Researcher: A tyrosine sits on a helix among small greasy side chains and a pair of acids, at the site this nanobody faces on a Streptomyces phosphopantetheine-binding protein.

The target is: MPLNSARFELTQVRADILSLLGEHIPVQEGVPDDEDLSARGLTSMAIVALIYSIEDHFEVEIPESQMQLRNFLTVKGITEIVLANQR

The starting nanobody is: EVQLVESGGGLVQPGGSLRLSCAASGRTLSDGLMGWYRQAPGKGRELVAGINLISGSTGYADSVKGRFTISRDNAKNTLYLQMNSLRPEDTAVYYCAFRVLIVDEEYLIWTLYWGQGTLVTVSS

The predicted pose of the binder on its target:
């Protein structure tokens, strides 16, 4: 049983998501979980790059049923997707 | 339209080396996931090596670790597989694959492109 099979707690998932987001938008002064990230300049192309980073970092596969741009517009939405697809 | 053209396959003796190329057209290799797959006669297609085009992170099947190296040349829009210390069990058709996330209105759609394949035969 690998140490990484129960990989990430909510607090760590959120922290890692903010770190990944920081490569694309300002996050230094905090980001409310339900803030629309497009208001901070998160573009659809940045969302694409973010998805590659999320799948790589968390070692998850996001199902096609969750692949809508709106699902990646909040820290809460991204966090929920990662938590739901960890295995 | 994205097209992938593999080259560099051939007949080589055990212990030899080959370098496979996958020339891409229709899209710059700036994002997405690329990889080399192989299919031996009578077997399923298996992933050999992969690269994340944004991060540069690479991964290899256990059977080829230490012998094969995936790389890319952005100026030539080309993916490579350097194959060293070749063994008879490496005999297969090798395919280049490009997996990229395409925005279609509100949806994000995984799109997978394949090359035609290039035959590698390792035999005395």
């Amino acid at each position: 049983m690998p140490l990484n099979s129960a990989r990430f707690e909510l607090t760590q998932v959120r922290a890692d998501i903010l770190s990944l987001l920081g490569e694309h938008i300002p996050v230094q002064e905090g980001v409310p979980d339900d803030e629309d990230l497009s208001a901070r300049g998160l573009t659809s192309m940045a969302i694409v790059a973010l998805i590659y980073s999320i799948e790589d970092h968390f070692e998850v596969e996001i199902p096609e049923s969750q692949m809508q741009l709106r699902n990646f517009l909040t820290v809460k939405g991204i966090t929920e997707i990662v938590l739901a697809n960890q295995r | 339209e994205v097209q992938l053209v593999e080259s560099g396959g051939g007949l080589v003796q055990p212990g030899g080396s080959l370098r496979l190329s996958c020339a891409a057209s229709g899209r710059t290799l700036s994002d997405g996931l690329m990889g080399w797959y192989r299919q031996a006669p009578g077997k399923g297609r298996e992933l050999v090596a992969g690269i994340n085009l944004i991060s540069g992170s690479t991964g290899y099947a256990d059977s080829v670790k230490g012998r094969f190296t995936i790389s890319r040349d952005n100026a030539k829009n080309t993916l490579y597989l350097q194959m060293n210390s070749l063994r008879p069990e490496d005999t297969a058709v090798y395919y280049c694959a490009f997996r990229v996330l395409i925005v279609d209105e509100e949806y994000l759609i995984w799109t997978l492109y394949w090359g035609q394949g290039t035959l590698v035969t390792v035999s005395s």

What do we know about the pair?

Modeller: Every structure and outcome here comes from computation, and none from an assay. Numbering runs sequentially along each chain, without an antibody scheme. That tyrosine is target Tyr52, and at the start binder Asp31, Ile54, Leu101 and Trp110 all meet it. Binder CDR3 also runs along the target loop holding Met67 and Gln68. Each step is compared with the parent, the best design so far.

Researcher: Is mutating binder glutamate 106 to serine likely to hurt the interaction?

Modeller: Yes, it likely hurts, so the parent stays. This CDR3 residue makes a backbone hydrogen bond with target Leu69, and serine keeps it. The contacts don't explain the loss, though the acid may be useful near target Arg70.

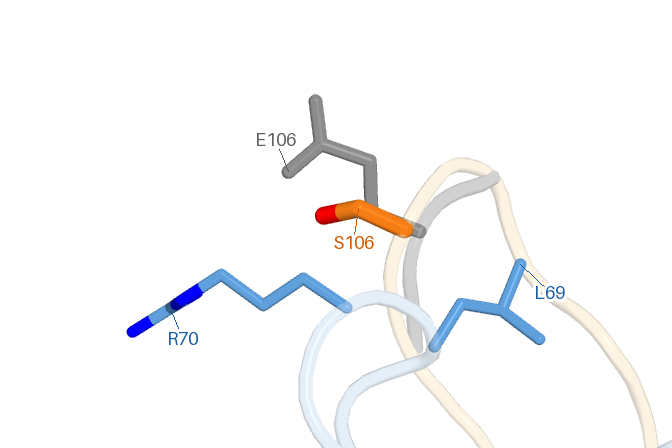
Binder glutamate 106 to serine near target Leu69 and Arg70, with the old side chain gray, the new one orange and target residues blue. Each close-up shows one of several predicted models, with close polar atoms joined by dashes; the text follows the consensus of the predictions, so the two can differ.

Researcher: Should I worry about changing binder glycine 32 to proline and leucine 108 to isoleucine together?

Modeller: Yes, binding is predicted to worsen sharply, and both are dropped. Gly32 in CDR1 grazes target Tyr52. Leu108 in CDR3 lies against target Met67, Leu69 and Phe72 and pairs its backbone with Met67. The variant has no reliable placement. Proline restricts the backbone and isoleucine branches close to it, so either could be responsible.

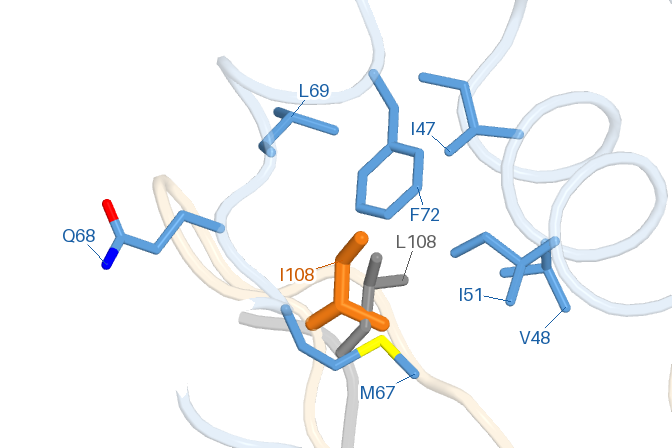
Binder leucine 108 to isoleucine among target Ile51, Met67, Leu69 and Phe72.

Researcher: Does binder tryptophan 110 to leucine improve on the parent?

Modeller: No, it is predicted to be a much poorer binder and is set aside. Trp110 in CDR3 spans target Tyr52 and Met67, and with leucine the complex becomes uncertain. The broad ring probably covers a gap that leucine cannot.

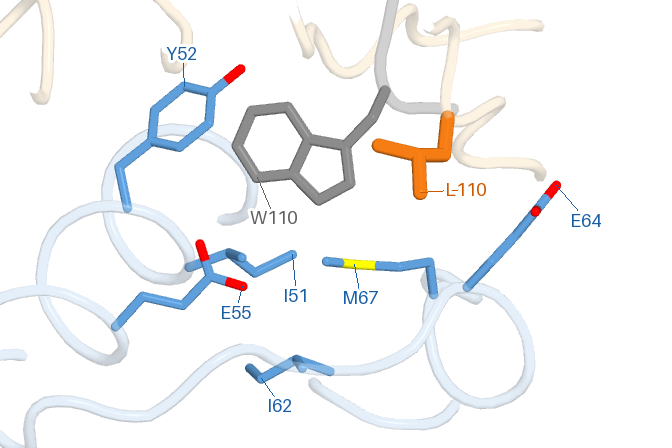
Binder tryptophan 110 to leucine beside target Tyr52 and Met67.

Researcher: Is the variant with binder asparagine 52 to tyrosine predicted to bind better?

Modeller: Yes, predicted better, and it becomes the parent. In CDR2, the asparagine only skims target Tyr52 and Asp56, whereas the new ring rests against both. Binder Asp31 also gains a hydrogen bond to target Tyr52, and binder Ser57 gains one to Asp56. Filling that space seems to settle the neighbouring loops.

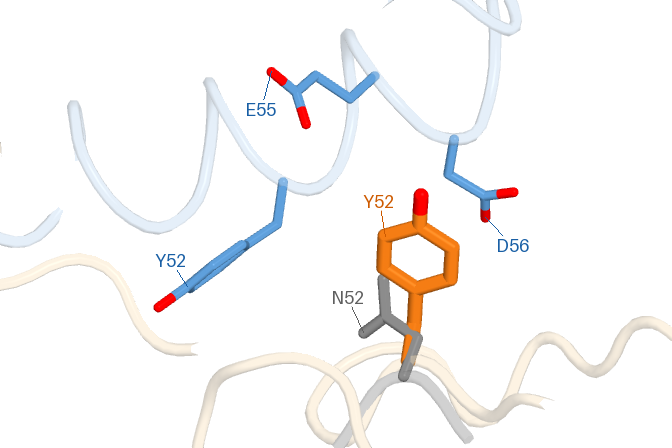
Binder asparagine 52 to tyrosine facing target Tyr52, Glu55 and Asp56.

Researcher: Would binder aspartate 31 to serine harm the interaction?

Modeller: Yes, it likely would, so Asp31 stays. The CDR1 aspartate leans on target Tyr52 and hydrogen-bonds to it, while the shorter serine hardly reaches. Binder Tyr52 and Ile54 also lose their hold on that ring. A new hydrogen bond from binder Ser55 to target Asp56 apparently doesn't compensate.

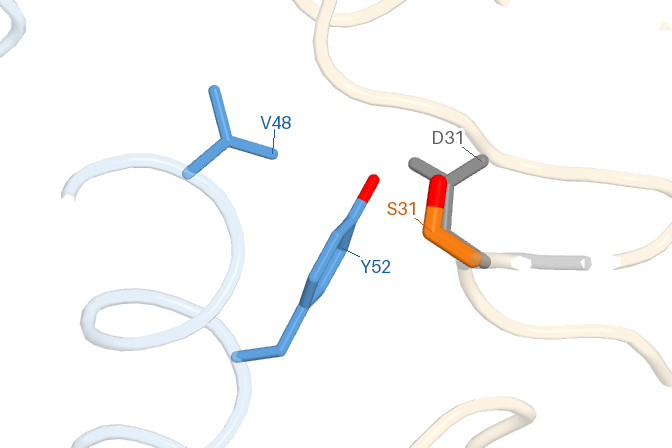
Binder aspartate 31 to serine near target Val48 and Tyr52.

Researcher: Is binder glycine 32 to alanine, on its own, cause for concern?

Modeller: Yes, predicted binding falls steeply, and glycine is kept. Both residues just brush target Tyr52, but with alanine, binder Asp31 loses its hydrogen bond to that tyrosine and binder Leu33 loses its packing there. CDR1 may need a shape that only glycine adopts easily, which would also fit the earlier proline result.

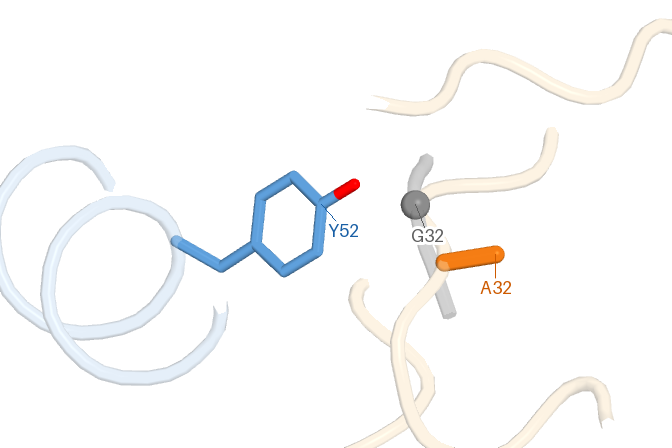
Binder glycine 32 to alanine next to target Tyr52.

Researcher: Does binder glutamate 105 to phenylalanine make a better binder?

Modeller: No, the two are predicted to be on par, and the parent stands. Either side chain at this CDR3 position has only fleeting contact with target Leu69, so the ring finds little to bury itself against. Binder Leu108 picks up target Gln68, with no evident benefit.

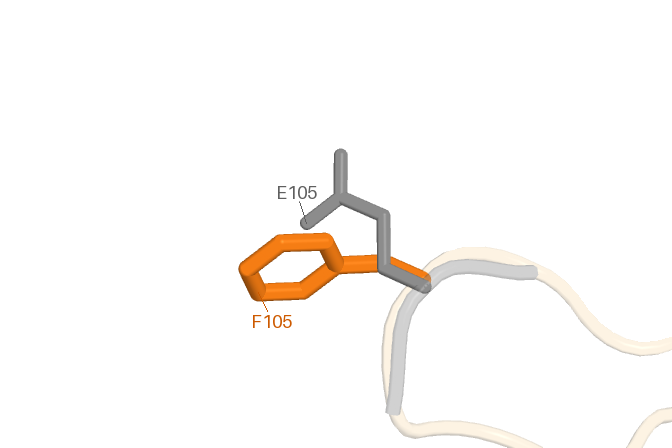
Binder glutamate 105 to phenylalanine, with no target residue close enough to draw.

Researcher: Is binder leucine 101 to tryptophan predicted to come out ahead?

Modeller: No, predicted far worse, so leucine remains. Leu101 in CDR3 nestles among target Val48, Ile51, Tyr52 and Met67, and its backbone hydrogen-bonds to Tyr52. With tryptophan there is no dependable binding arrangement, presumably because this hydrophobic hollow is too tight for it.

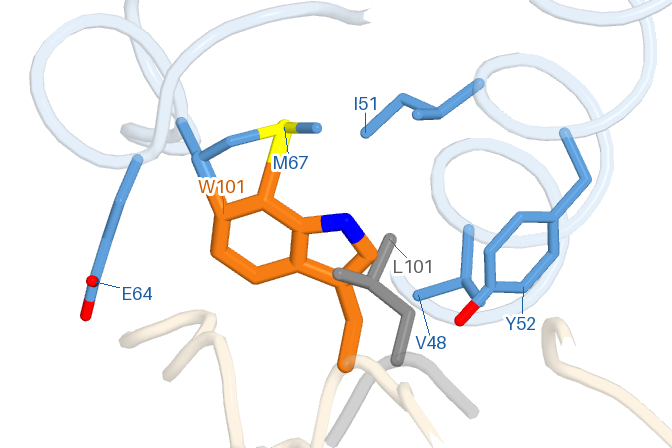
Binder leucine 101 to tryptophan amid target Val48, Ile51, Tyr52 and Met67.

Researcher: Is binder isoleucine 54 to leucine likely to weaken the interaction?

Modeller: No, it probably stays the same, and Ile54 is retained. Both isomers sit against target Ala49 and Tyr52 from CDR2, which suggests that the branching matters little here.

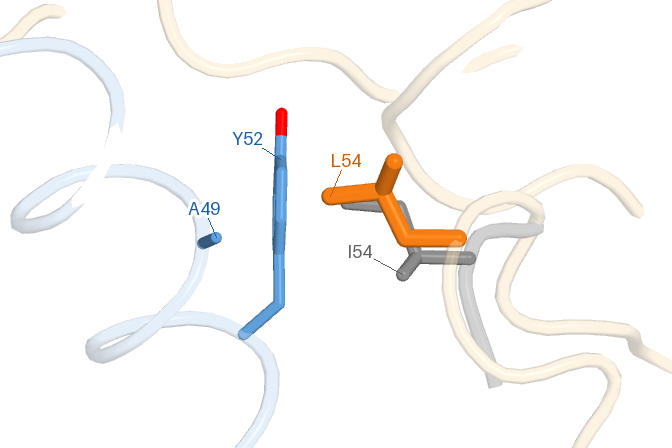
Binder isoleucine 54 to leucine against target Ala49 and Tyr52.

Researcher: Should I be uneasy about binder aspartate 31 to tryptophan?

Modeller: Yes, binding is expected to suffer badly, and the mutation is discarded. Aspartate both touches and hydrogen-bonds to target Tyr52, while the tryptophan variant cannot be placed with confidence. The ring lacks the acid's accepting oxygens and may crowd the helix.

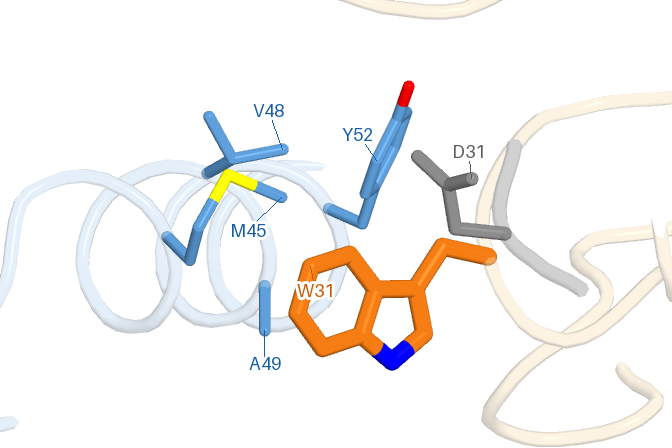
Binder aspartate 31 to tryptophan near target Met45, Val48, Ala49 and Tyr52.

Researcher: Does binder tyrosine 52 to leucine beat the parent?

Modeller: No, it is modelled as a poorer binder, so tyrosine stays. Leucine still contacts target Tyr52 and Asp56, and binder Leu108 gains target Gln68, but binder Ser57 loses its hydrogen bond to Asp56. Greasy bulk alone seems insufficient beside this acid.

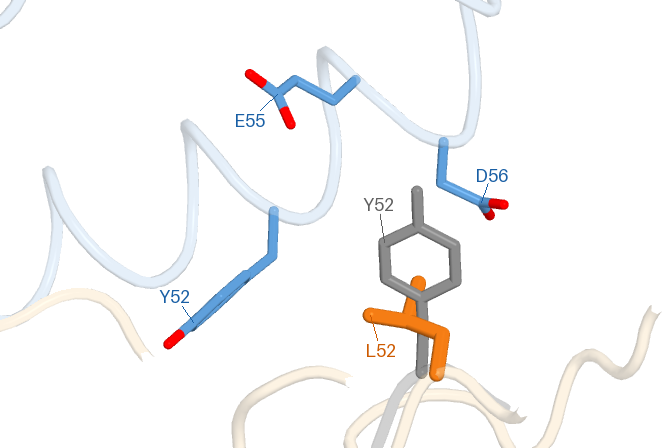
Binder tyrosine 52 to leucine facing target Tyr52, Glu55 and Asp56.

Researcher: Is binder glutamate 105 to glycine predicted to bind better?

Modeller: Yes, predicted better, and this is the new parent. Glycine, like glutamate, scarcely meets target Leu69, so the contacts offer no explanation. Phenylalanine also removes the charge without helping, so glycine may instead let CDR3 turn more comfortably.

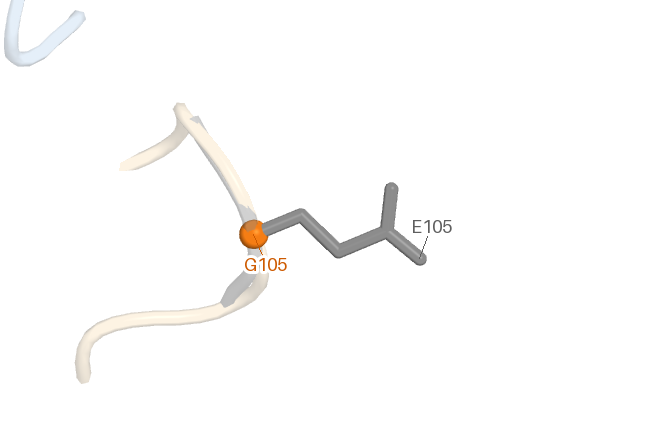
Binder glutamate 105 to glycine, with no target residue near enough to show.

Researcher: Would binder glutamate 106 to aspartate hurt?

Modeller: No, predicted binding is about the same, and Glu106 stays. Aspartate keeps the backbone bond with target Leu69 and adds a salt bridge to target Arg70 and a hydrogen bond to its backbone. The extra contacts bring no clear gain, though both acids holding up where serine does not suggests the charge is useful.

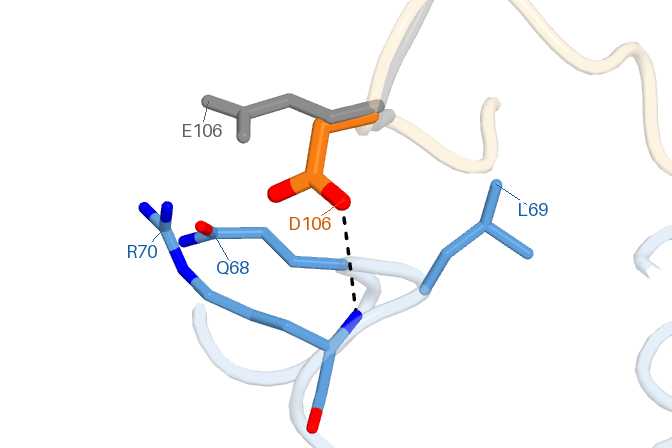
Binder glutamate 106 to aspartate beside target Gln68, Leu69 and Arg70.

Researcher: Need I worry about binder aspartate 31 to glutamate?

Modeller: Yes, binding is predicted to weaken, so aspartate is kept. Glutamate still lies against target Tyr52 but loses the hydrogen bond, even as binder Ser55 gains one to target Asp56. Taken with serine and tryptophan, this suggests the position needs an acid of just aspartate's length.

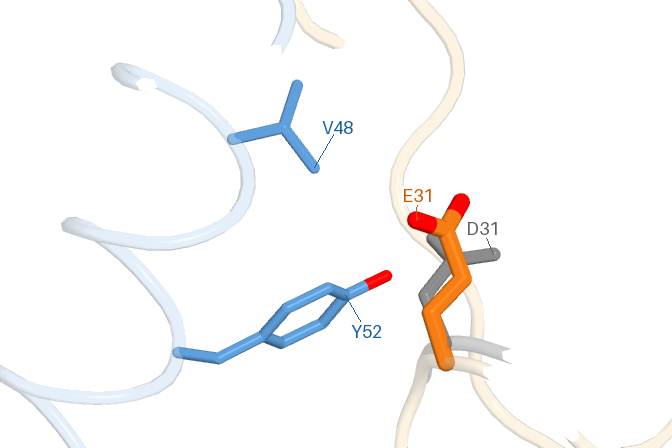
Binder aspartate 31 to glutamate near target Val48 and Tyr52.

Researcher: Is the version with binder tyrosine 52 to histidine the stronger one?

Modeller: No, it is computed to bind less well, and the parent holds. Histidine keeps contact with target Asp56 but not target Tyr52. Tyrosine's longer, polar-tipped ring appears to suit this pair better than asparagine, leucine or histidine.

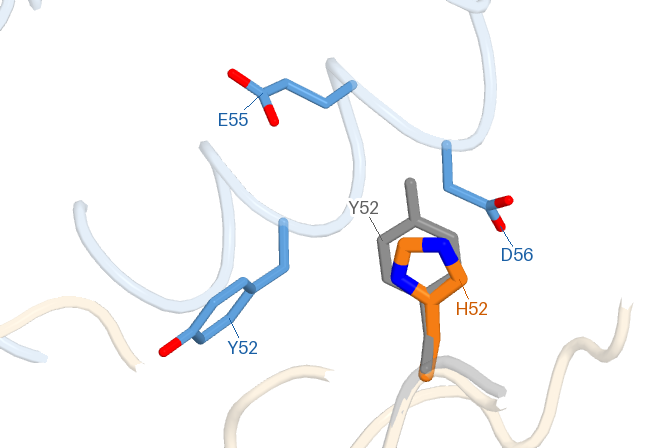
Binder tyrosine 52 to histidine facing target Tyr52, Glu55 and Asp56.

Researcher: Is binder arginine 99 to serine, together with threonine 111 to isoleucine, predicted to be better?

Modeller: Yes, predicted better, and both CDR3 mutations enter the parent. Arg99's salt bridge to target Glu55 goes, and neither new residue holds a lasting target contact. Elsewhere, the binder Gly32 backbone gains a hydrogen bond to target Tyr52, and binder Leu108 adds target Ile51 and Gln68, while binder Ile54 leaves Ala49 and Tyr52. The loops seem to reseat, but neither mutation can be credited alone.

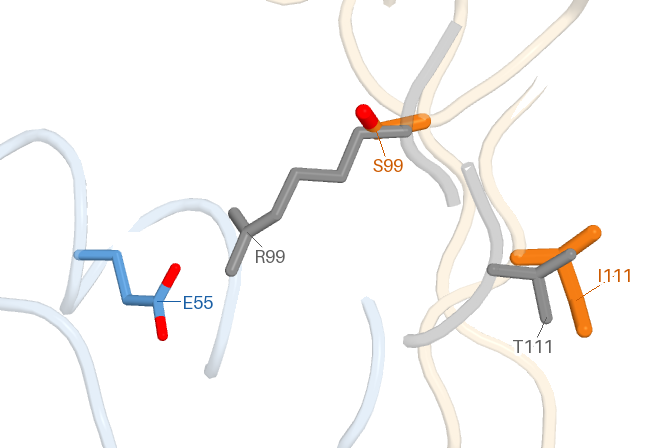
Binder arginine 99 to serine and threonine 111 to isoleucine, with target Glu55.

Researcher: Is it likely to hurt if binder tyrosine 52 goes to asparagine and serine 99 to arginine?

Modeller: Yes, it likely hurts a great deal, and neither is kept. Asn52 only skims target Tyr52 and Asp56, and Arg99 brushes target Tyr52, Glu55 and Glu61 without regaining its salt bridge. Binder Ile54 returns to target Tyr52, but binder Asp31 and Gly32 lose their hydrogen bonds to it. That fits the earlier gain from tyrosine, though arginine's share is unresolved.

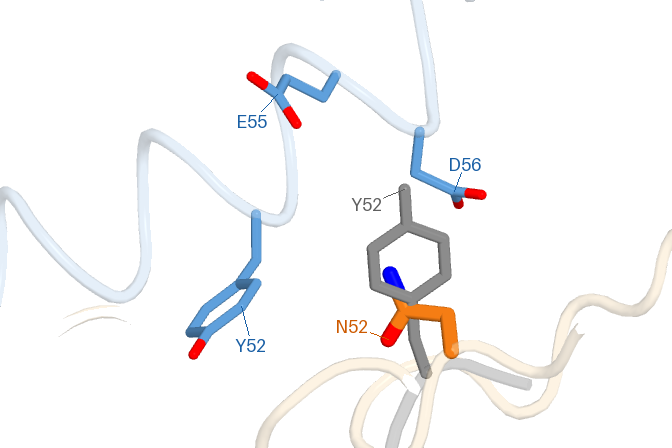
Binder tyrosine 52 to asparagine facing target Tyr52, Glu55 and Asp56.

Researcher: Should binder tyrosine 107 to glycine worry me?

Modeller: Yes, predicted binding drops heavily, so Tyr107 stays. Its ring lies along target Gln68, and without it no trustworthy complex emerges. Glycine removes that surface and may loosen the CDR3 backbone between Glu106 and Leu108, which both bond to the target.

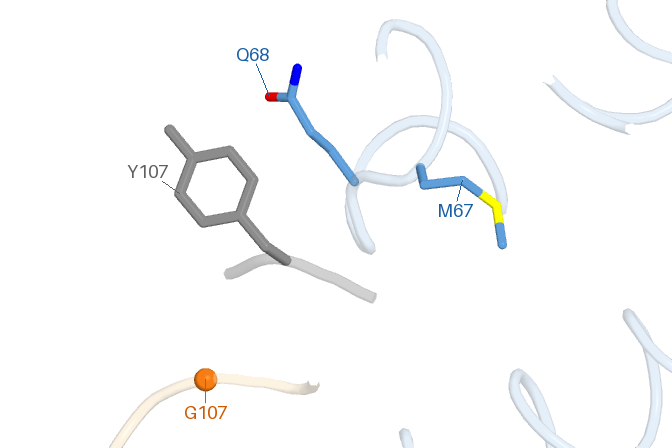
Binder tyrosine 107 to glycine, laid onto the parent's pose, near target Met67 and Gln68.

Researcher: Which design comes out best overall?

Modeller: The one carrying asparagine 52 to tyrosine, arginine 99 to serine, glutamate 105 to glycine and threonine 111 to isoleucine. It is predicted to bind far better than the start, with a confidently modelled interface.

Its sequence is: EVQLVESGGGLVQPGGSLRLSCAASGRTLSDGLMGWYRQAPGKGRELVAGIYLISGSTGYADSVKGRFTISRDNAKNTLYLQMNSLRPEDTAVYYCAFSVLIVDGEYLIWILYWGQGTLVTVSS

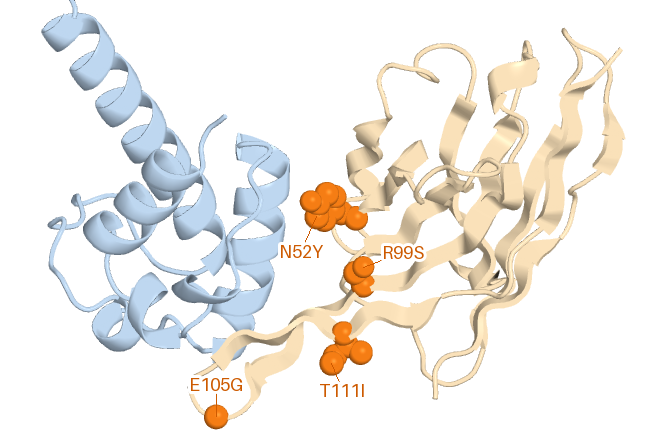
The whole final complex, with the target pale blue, the binder pale orange and side chains that differ from the start as orange spheres.

Researcher: So what does this target want from a binder?

Modeller: The predictions favor surrounding target Tyr52. On the binder, that means a short acid at 31, glycine at 32, tyrosine at 52 and a broad tryptophan at 110, with Ser57 bonding to target Asp56. They favor leucine at 101 against target Val48 and Ile51, and a CDR3 stretch whose backbone pairs with target Met67 and Leu69. That stretch has an acid at 106, a ring at 107 and leucine at 108, the last never varied alone. Glycine at 105 is favored too, as is Ser99 paired with Ile111.

They argue against a side chain at 32, extra bulk at 31 or 101, and shrinking 52, 107 or 110. Salt bridges alone are a poor guide, since predicted binding is unchanged when one to target Arg70 appears and improves in the step that loses one to target Glu55.